The target is the plasmid stabilization system protein ParE from Brevundimonas.

Target sequence: MKVRLSAQARTDLLGHIAWLDDRSPSAADRAEAAIYLAIDLLTLFPLSGSSCADSTRQFPVRFGRDGYVLRYQVMPDHLLVRRIFHSRQERD

Starting nanobody, numbered sequentially: QVQLQESGGGLVQPGGSLRLSCAASGRISGPYNMSWFRQAPGKEREFVAVAYWIDGSTFYADSVQGRFTVSRDDAKNTVYLQMNSLKPEDTAVYYCAILILKGPFNSDVYWGQGTQVTVSS

Structure prediction before any mutation:
């Protein structure tokens, strides 16, 4: 299954990685790797995340003290990553 | 090349418990995650749980949340699945998997052979 990131998800990713890179380039590399591994898991098994409203799903990505949450949707021919939140942004 | 070896499956009554293990051997180069999946007869393989590379934290499918627990022994490259309060709908072949990151959107996937879990009265 192919992967697409929405414009906002691309911006989310770049912002998170830039914030970490400013503090620690190695932490930025590790966070990016963790995010890619999670996306690759979802391309193999798209229903792995928890169901949300609007036919979206969420899948957490642990990294450091907090982590990230992938908000995504399973499209007929691809996985659409809509948002990549920092875990503190997506308070439940 | 990574080999995965699962164990711990069997027959158990409803409400019972089982503990699965999956040992990874071989060279693991790069960031990785270890996961559990299952496939019931006539159904597609579905996600059960994942242990993350960085800190071993875990995430569970909704259907097993609160009943199953994933843990790791990093020294042995082994992941465990403790299954409690088992129900007949948990009957499946359980598979261990490892994803190893090679680049953006490019991971290698390795699978174990599977272990049968049967929950029946």
């Amino acid at each position: 299954m192919k992967v697409r990131l929405s414009a906002q998800a691309r911006t989310d990713l770049l912002g998170h990685i830039a914030w970490l890179d400013d503090r620690s380039p190695s932490a930025a590399d590790r966070a990016e790797a963790a995010i890619y591994l999670a996306i690759d898991l979802l391309t193999l098994f798209p229903l792995s995340g928890s169901s949300c409203a609007d036919s979206t799903r969420q899948f957490p990505v642990r990294f450091g003290r907090d982590g990230y949450v992938l908000r995504y949707q399973v499209m007929p021919d691809h996985l659409l990553v809509r948002r990549i939140f920092h875990s503190r942004q997506e308070r439940d | 090349q990574v080999q995965l070896q699962e164990s711990g499956g069997g027959l158990v009554q409803p409400g019972g418990s089982l503990r699965l293990s999956c040992a990874a051997s071989g060279r693991i180069s790069g960031p990785y995650n270890m996961s559990w999946f299952r496939q019931a007869p006539g159904k597609e393989r579905e996600f059960v749980a994942v242990a993350y590379w960085i800190d071993g934290s875990t995430f569970y499918a909704d259907s097993v949340q609160g009943r199953f627990t994933v843990s790791r022994d990093d020294a042995k490259n082994t992941v465990y699945l403790q299954m409690n309060s088992l129900k007949p709908e948990d009957t499946a072949v359980y598979y261990c998997a490892i994803l190893i990151l090679k680049g953006p959107f490019n991971s290698d996937v390795y699978w174990g052979q599977g272990t049968q879990v049967t929950v029946s009265s």

Every structure and binding effect described here is a computational prediction, not a measurement.

## Design 1

The starting binder is our reference, and its Phe105 in CDR3 contacts target Val3, Leu5, Tyr36 and Ile39. Does F105L alter its hold?

Prediction: Yes, it loses hold. Leucine keeps only Tyr36 and Ile39, probably lacking the reach to span this hydrophobic patch.

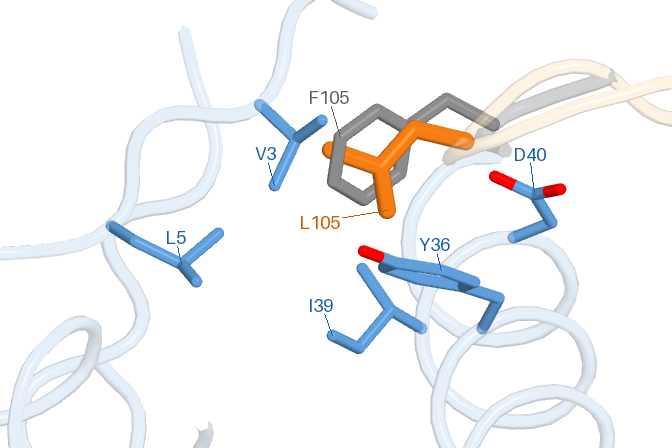
F105L beside target Val3, Leu5, Tyr36 and Ile39, with the old side chain gray, the new orange and the target blue. Here and below, any dashes link polar atoms that lie close in one sampled model; only those that persist from model to model count as bonds in the text.

## Design 2

Binder Pro31 touches target Ala33, Asn33 touches Leu37, and Ile54 touches Arg30 and Phe63. Is P31Y+N33A+I54V a gain, a loss or neutral?

Prediction: Gain, making this the reference. Tyr31 hydrogen-bonds to target Asp29 and lies against Arg30 and Ala33. Binder Ala33 only grazes Leu37, while Val54 trades Phe63 for Ala34. Tyrosine's broader coverage of the helix may help, but no change is isolated here.

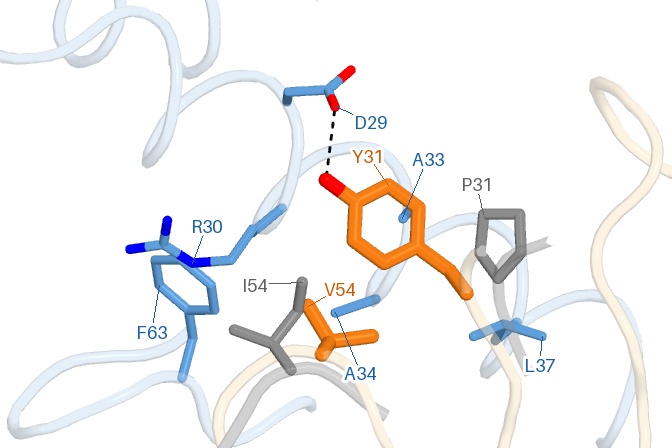
I54V and P31Y near target Asp29, Arg30 and Ala34, with the old binder superimposed on the new pose.

## Design 3

Binder Tyr31 covers target Asp29, Arg30 and Ala33, Val54 meets Arg30 and Ala34, and Leu101 meets Ala33, Tyr36 and Leu37. Where does Y31D+V54D+L101P stand?

Prediction: Far behind the reference. Asp54 forms a salt bridge with target Arg30, but Asp31 has no lasting contact and Pro101 hardly reaches Leu37. The lost packing probably outweighs the charge pair.

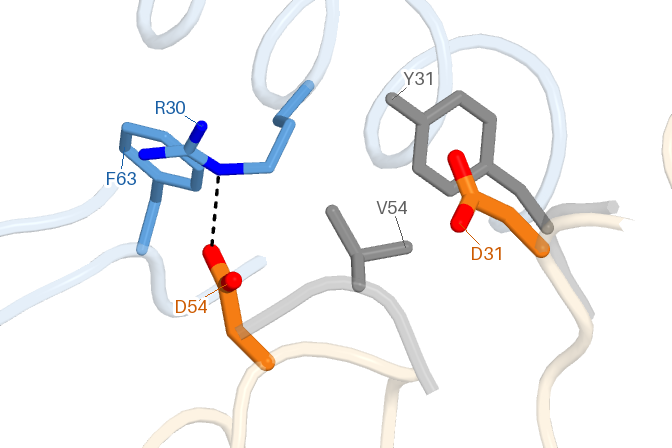
V54D and Y31D near target Arg30 and Phe63, with the old binder superimposed on the new pose.

## Design 4

Binder Tyr31 and Val54 flank target Arg30, and Pro104 rests on Tyr36. Does Y31I+V54E+P104R hurt binding?

Prediction: Yes, severely. The binder docks differently, and none of the new residues holds a stable contact, suggesting that it has lost its grip on the helix.

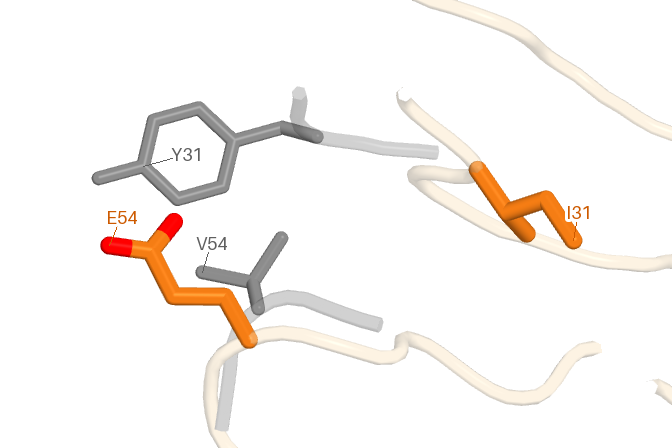
V54E and Y31I, with the old binder superimposed on the new pose and no target residue close enough to draw.

## Design 5

Binder Tyr31 hydrogen-bonds to target Asp29, Phe105 fills the patch around Ile39, and Val109 touches Leu44. Does Y31F+F105P+V109S change the hold?

Prediction: Yes, it weakens greatly. Phe31 still packs but lacks the hydrogen-bonding hydroxyl, Pro105 loses target Leu5 and Ile39, and Ser109 only brushes Leu44. Any of these losses could contribute.

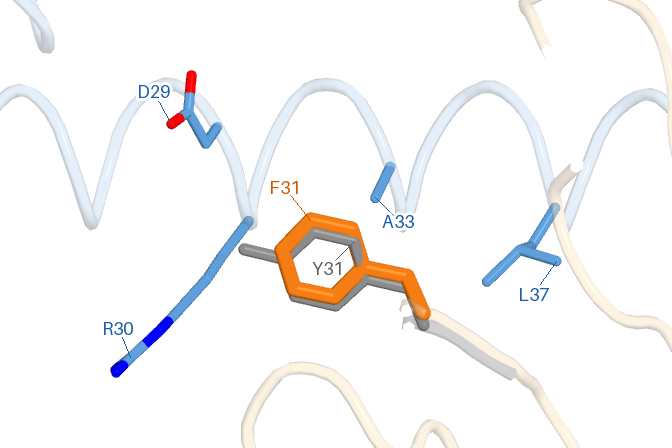
Y31F beside target Asp29, Arg30 and Ala33.

## Design 6

Binder Ser35 hardly reaches target Leu41, Tyr52 touches Leu37, and Asp55 contacts Phe63 and hydrogen-bonds to the Gly64 backbone. Is S35M+Y52F+D55G a gain, a loss or neutral?

Prediction: Gain, and it becomes the reference. Met35 reaches target Leu41 and Phe45, and Phe52 adds Ala38, while Gly55 largely lets go. Better hydrophobic packing plausibly outweighs the lost hydrogen bond.

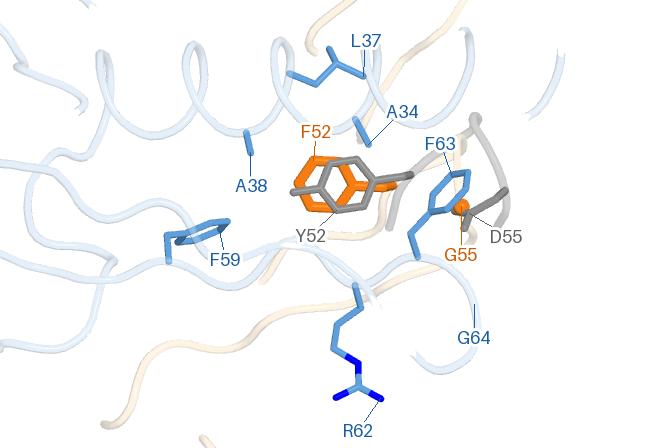
Y52F and D55G near target Leu37, Ala38, Phe63 and Gly64.

## Design 7

Binder Ser57 in CDR2 lies against target Arg62 and hydrogen-bonds to its backbone. Where does S57G stand?

Prediction: Ahead, so it is the new reference. Gly57 scarcely touches Arg62, but binder Phe52 gains target Phe59, and binder Phe59 gains target Ser48. Glycine's small size or flexibility may let the loop settle better.

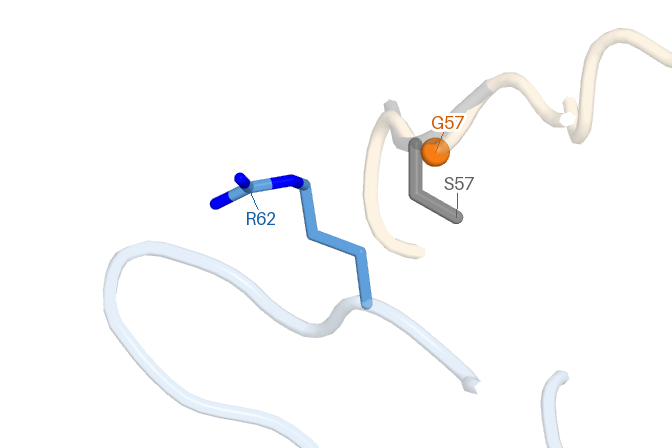
S57G beside target Arg62.

## Design 8

Binder Phe52 contacts target Leu37, Ala38 and Phe59, Gly57 skims Arg62, and Leu99 meets Asp40, Leu41 and Leu44. Does F52M+G57Y+L99I hurt binding?

Prediction: Yes, badly. Tyr57 reaches target Pro60 and Arg62, but Met52 exchanges Ala38 and Phe59 for Ala34, and Ile99 exchanges Leu41 and Leu44 for Leu37. Shape seems to matter as well as hydrophobicity.

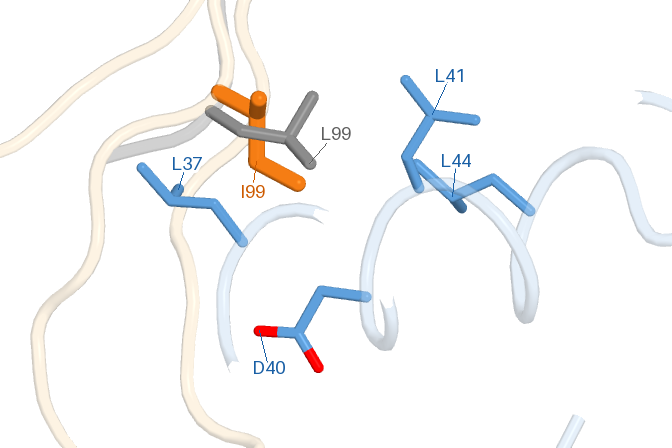
L99I among target Leu37, Asp40, Leu41 and Leu44.

## Design 9

Binder Tyr32 grazes target Leu37, Phe52 reaches Leu37, Ala38 and Phe59, and Val109 touches Leu44. Does Y32L+F52Y+V109Q alter the hold?

Prediction: Yes, it drops sharply. Leu32 and Gln109 match the old contacts, while Tyr52 loses target Phe59 and binder Ser107 loses a backbone hydrogen bond to target Asp40. A hydroxyl may suit this nonpolar site poorly, though the cause is not isolated.

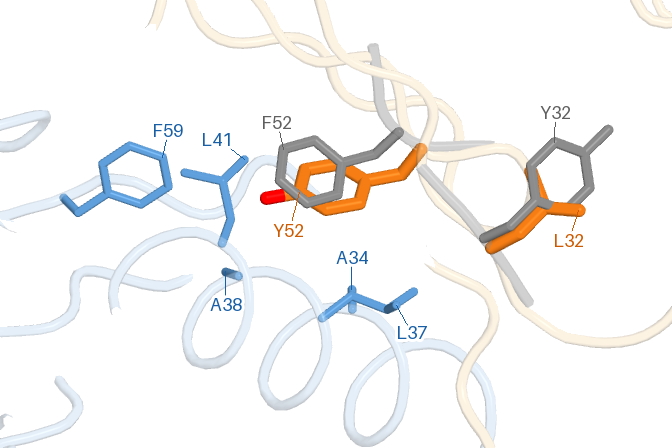
F52Y and Y32L near target Leu37, Ala38 and Phe59.

## Design 10

Binder Tyr31 hydrogen-bonds to target Asp29, Met35 contacts Leu41 and Phe45, and Pro104 touches Tyr36. Is Y31E+M35S+P104R a gain, a loss or neutral?

Prediction: Loss. Arg104 adds a salt bridge to target Glu32 and a hydrogen bond to Tyr36, but Glu31 keeps only Ala33 and Ser35 hardly reaches Leu41. The polar gains apparently cannot repay the lost packing.

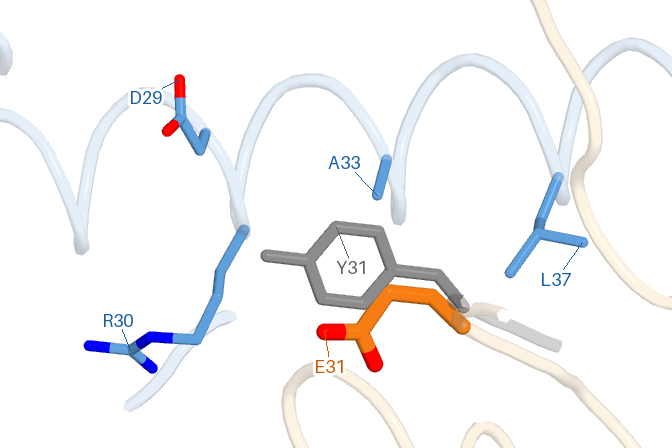
Y31E near target Asp29, Arg30 and Ala33.

## Design 11

Binder Leu99 in CDR3 sits against target Asp40, Leu41 and Leu44. Where does L99S stand?

Prediction: Behind the reference. Serine merely brushes target Leu37, and binder Ser107 loses its backbone hydrogen bond to Asp40. Leucine probably both fills this site and steadies its neighbors.

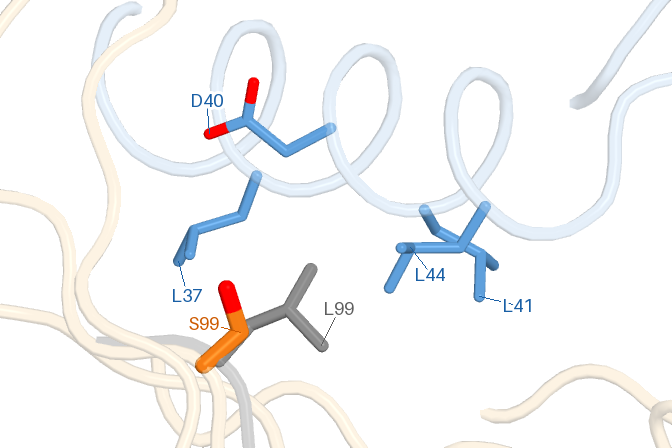
L99S near target Leu37, Asp40, Leu41 and Leu44.

## Design 12

Binder Tyr31 in CDR1 covers target Asp29, Arg30 and Ala33. Does Y31I alone hurt binding?

Prediction: Yes, severely, and no reliable complex emerges. Isoleucine offers neither a flat ring nor a hydroxyl, which may matter, but there are no trustworthy contacts to explain so large a drop.

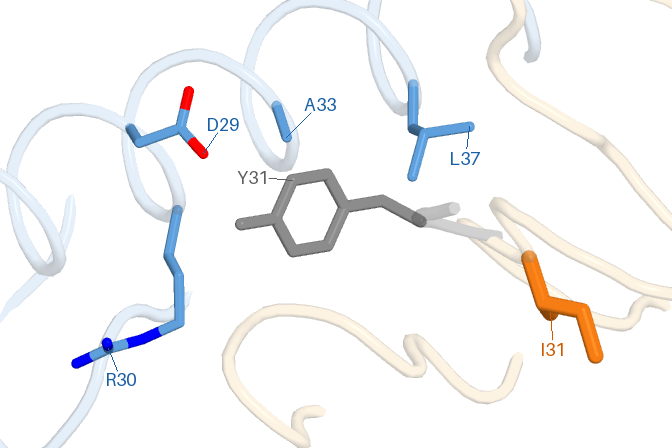
Y31I near target Asp29, Arg30 and Ala33, with the variant superimposed on the reference pose.

## Design 13

Binder Met35 contacts target Leu41 and Phe45, Phe52 meets Leu37, Ala38 and Phe59, and Phe105 covers the Ile39 patch. Does M35R+F52L+F105N change the hold?

Prediction: Yes, it weakens drastically, leaving the docking uncertain. Putting charged or polar groups at two hydrophobic sites and shrinking the side chain at a third is a plausible cause.

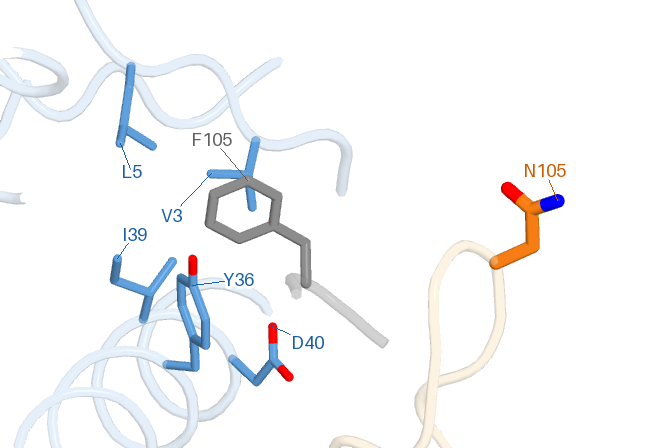
F105N near target Val3, Leu5, Tyr36 and Ile39, with the variant superimposed on the reference pose.

## Design 14

Binder Tyr32 skims target Leu37, binder Phe59 contacts target Ser48, Phe59 and Pro60, and Pro104 touches Tyr36. Is Y32W+F59Y+P104L a gain, a loss or neutral?

Prediction: Loss. Tyr59 gives up target Ser48 but hydrogen-bonds to the Pro60 and Arg62 backbone, while Trp32 and Leu104 keep the old partners. These contacts do not clearly explain the decline.

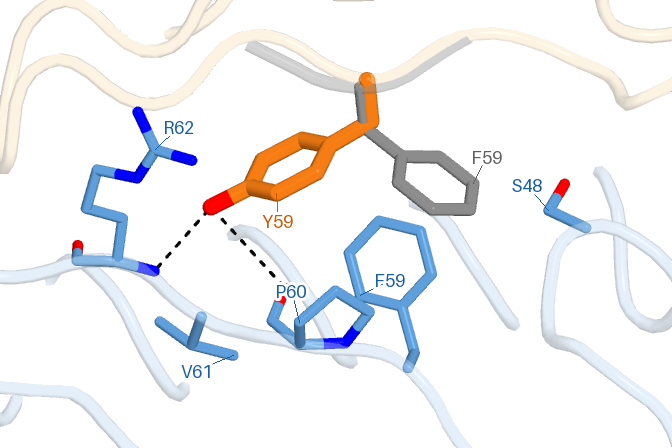
F59Y near target Ser48, Phe59, Pro60 and Arg62.

## Design 15

Binder Gly57 makes only slight contact with target Arg62. Where does G57N stand?

Prediction: Behind the reference, although asparagine rests against Arg62. As serine also trails glycine, the loop's freedom may be worth more than this contact.

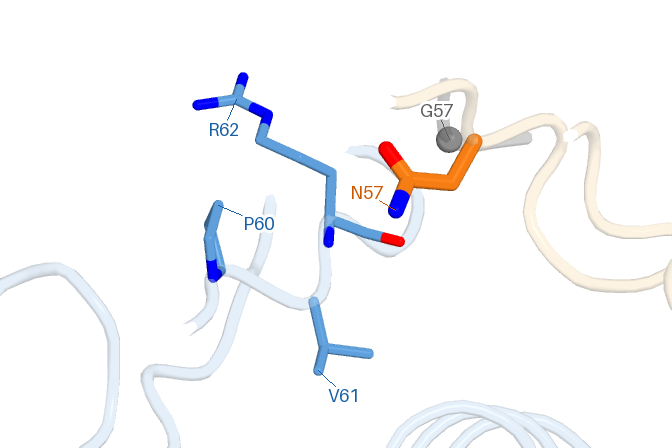
G57N beside target Pro60, Val61 and Arg62.

## Design 16

Binder Tyr31 and Val54 lie on target Arg30 and its neighbors, and Tyr32 grazes Leu37. Does Y31R+Y32E+V54D hurt binding?

Prediction: Yes, greatly. Arg31 forms a salt bridge with target Asp29 and Asp54 with Arg30, while Glu32 stays peripheral. Binder Met35 and Phe47 both lose target Phe45, so the charge pairs may come at the expense of packing.

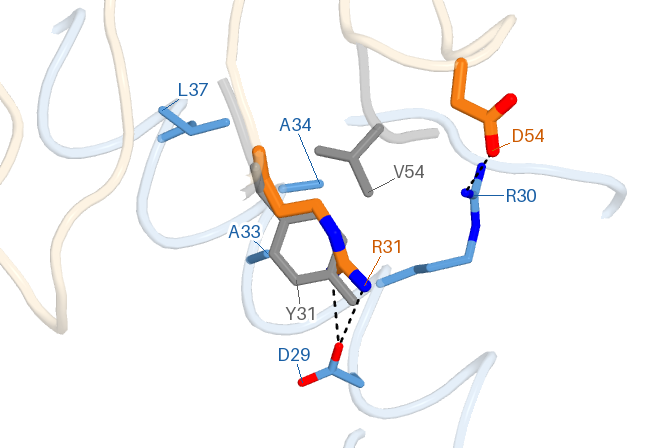
Y31R and V54D beside target Asp29 and Arg30.

## Design 17

Binder Val54 touches target Arg30 and Ala34, while Leu99 and Leu101 line the helix from Ala33 to Leu44. Does V54I+L99M+L101V alter the hold?

Prediction: Yes, it falls steeply, with no dependable pose. All three remain hydrophobic, so a close fit of shape is probably needed.

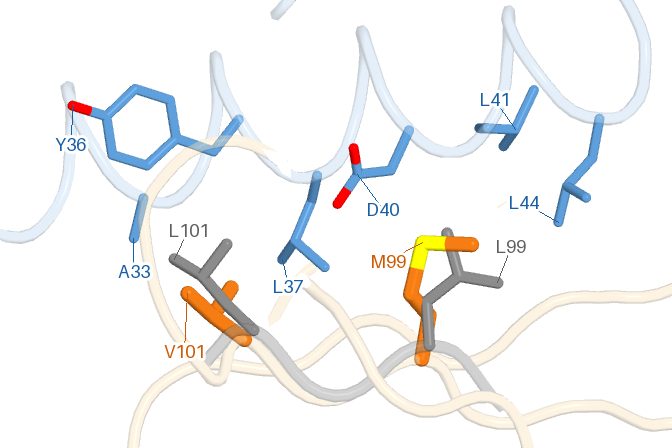
L99M and L101V along target Tyr36, Leu37, Leu41 and Leu44.

## Design 18

Binder Tyr31 hydrogen-bonds to target Asp29 and also touches Arg30 and Ala33. Is Y31R alone a gain, a loss or neutral?

Prediction: Loss. Arginine forms a salt bridge with Asp29 and keeps Ala33 but leaves Arg30, and binder Val54 loses its contacts. An exposed charge pair seems a poor substitute for tyrosine's ring and hydroxyl.

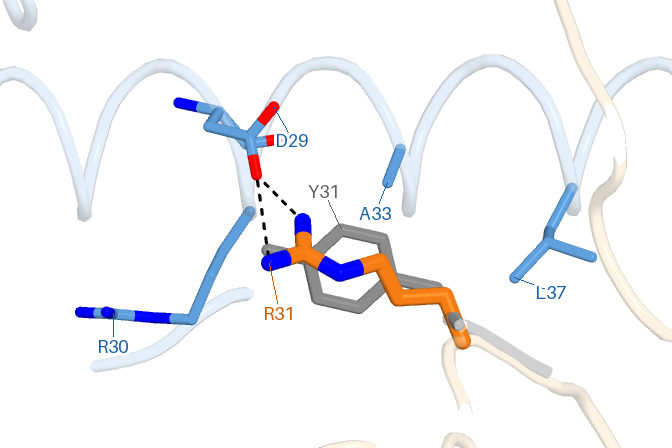
Y31R beside target Asp29, Arg30 and Ala33.

## Design 19

Binder Tyr31 hydrogen-bonds to target Asp29, Met35 contacts Leu41 and Phe45, and Leu101 meets Ala33, Tyr36 and Leu37. Where does Y31F+M35E+L101V stand?

Prediction: Far behind the reference, with no credible docking. Burying glutamate against nonpolar residues is likely costly, though the missing hydroxyl and shorter valine could also contribute.

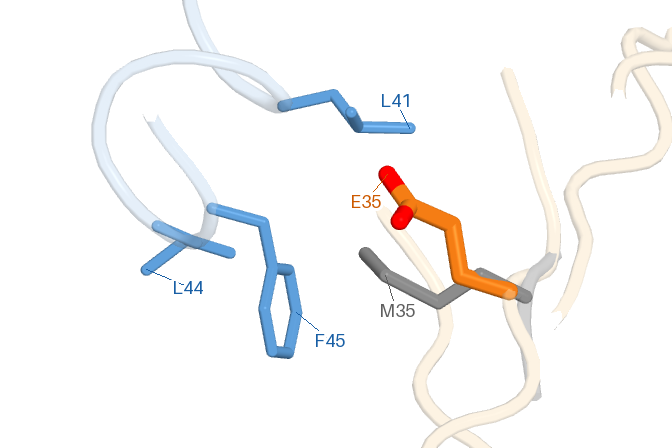
M35E near target Leu41, Leu44 and Phe45, with the variant superimposed on the reference pose.

## What the predictions favor

Design 7 is the best overall, carrying P31Y+N33A+S35M+Y52F+I54V+D55G+S57G. It has a confidently modelled interface and is predicted to bind far better than the start.

Final sequence: QVQLQESGGGLVQPGGSLRLSCAASGRISGYYAMMWFRQAPGKEREFVAVAFWVGGGTFYADSVQGRFTVSRDDAKNTVYLQMNSLKPEDTAVYYCAILILKGPFNSDVYWGQGTQVTVSS

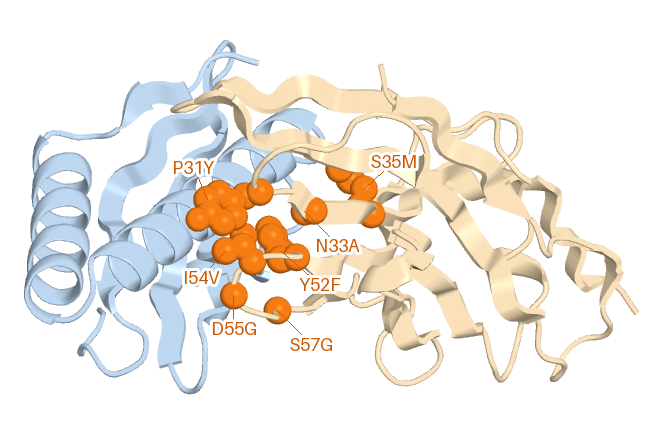
The final complex, with the target pale blue, the binder pale orange and the changed side chains as orange spheres.

The predictions favor close hydrophobic packing along the target helix from Asp29 to Leu44. Single changes support binder Tyr31 against target Asp29 and Arg30, Leu99 against Leu41 and Leu44, a large ring at 105 reaching Val3 and Leu5, and glycine at 57.

Combined changes suggest, less firmly, keeping binder Met35, Phe52, Val54 and Leu101 as well-fitted nonpolar side chains. In the model, binder Ser107 also hydrogen-bonds to target Asp40, and framework Phe37, Arg45 and Phe47 surround target Phe45.

The predictions argue against shrinking or reshaping these anchors, placing charges on hydrophobic patches, adding a side chain at 57, or trading packing for salt bridges.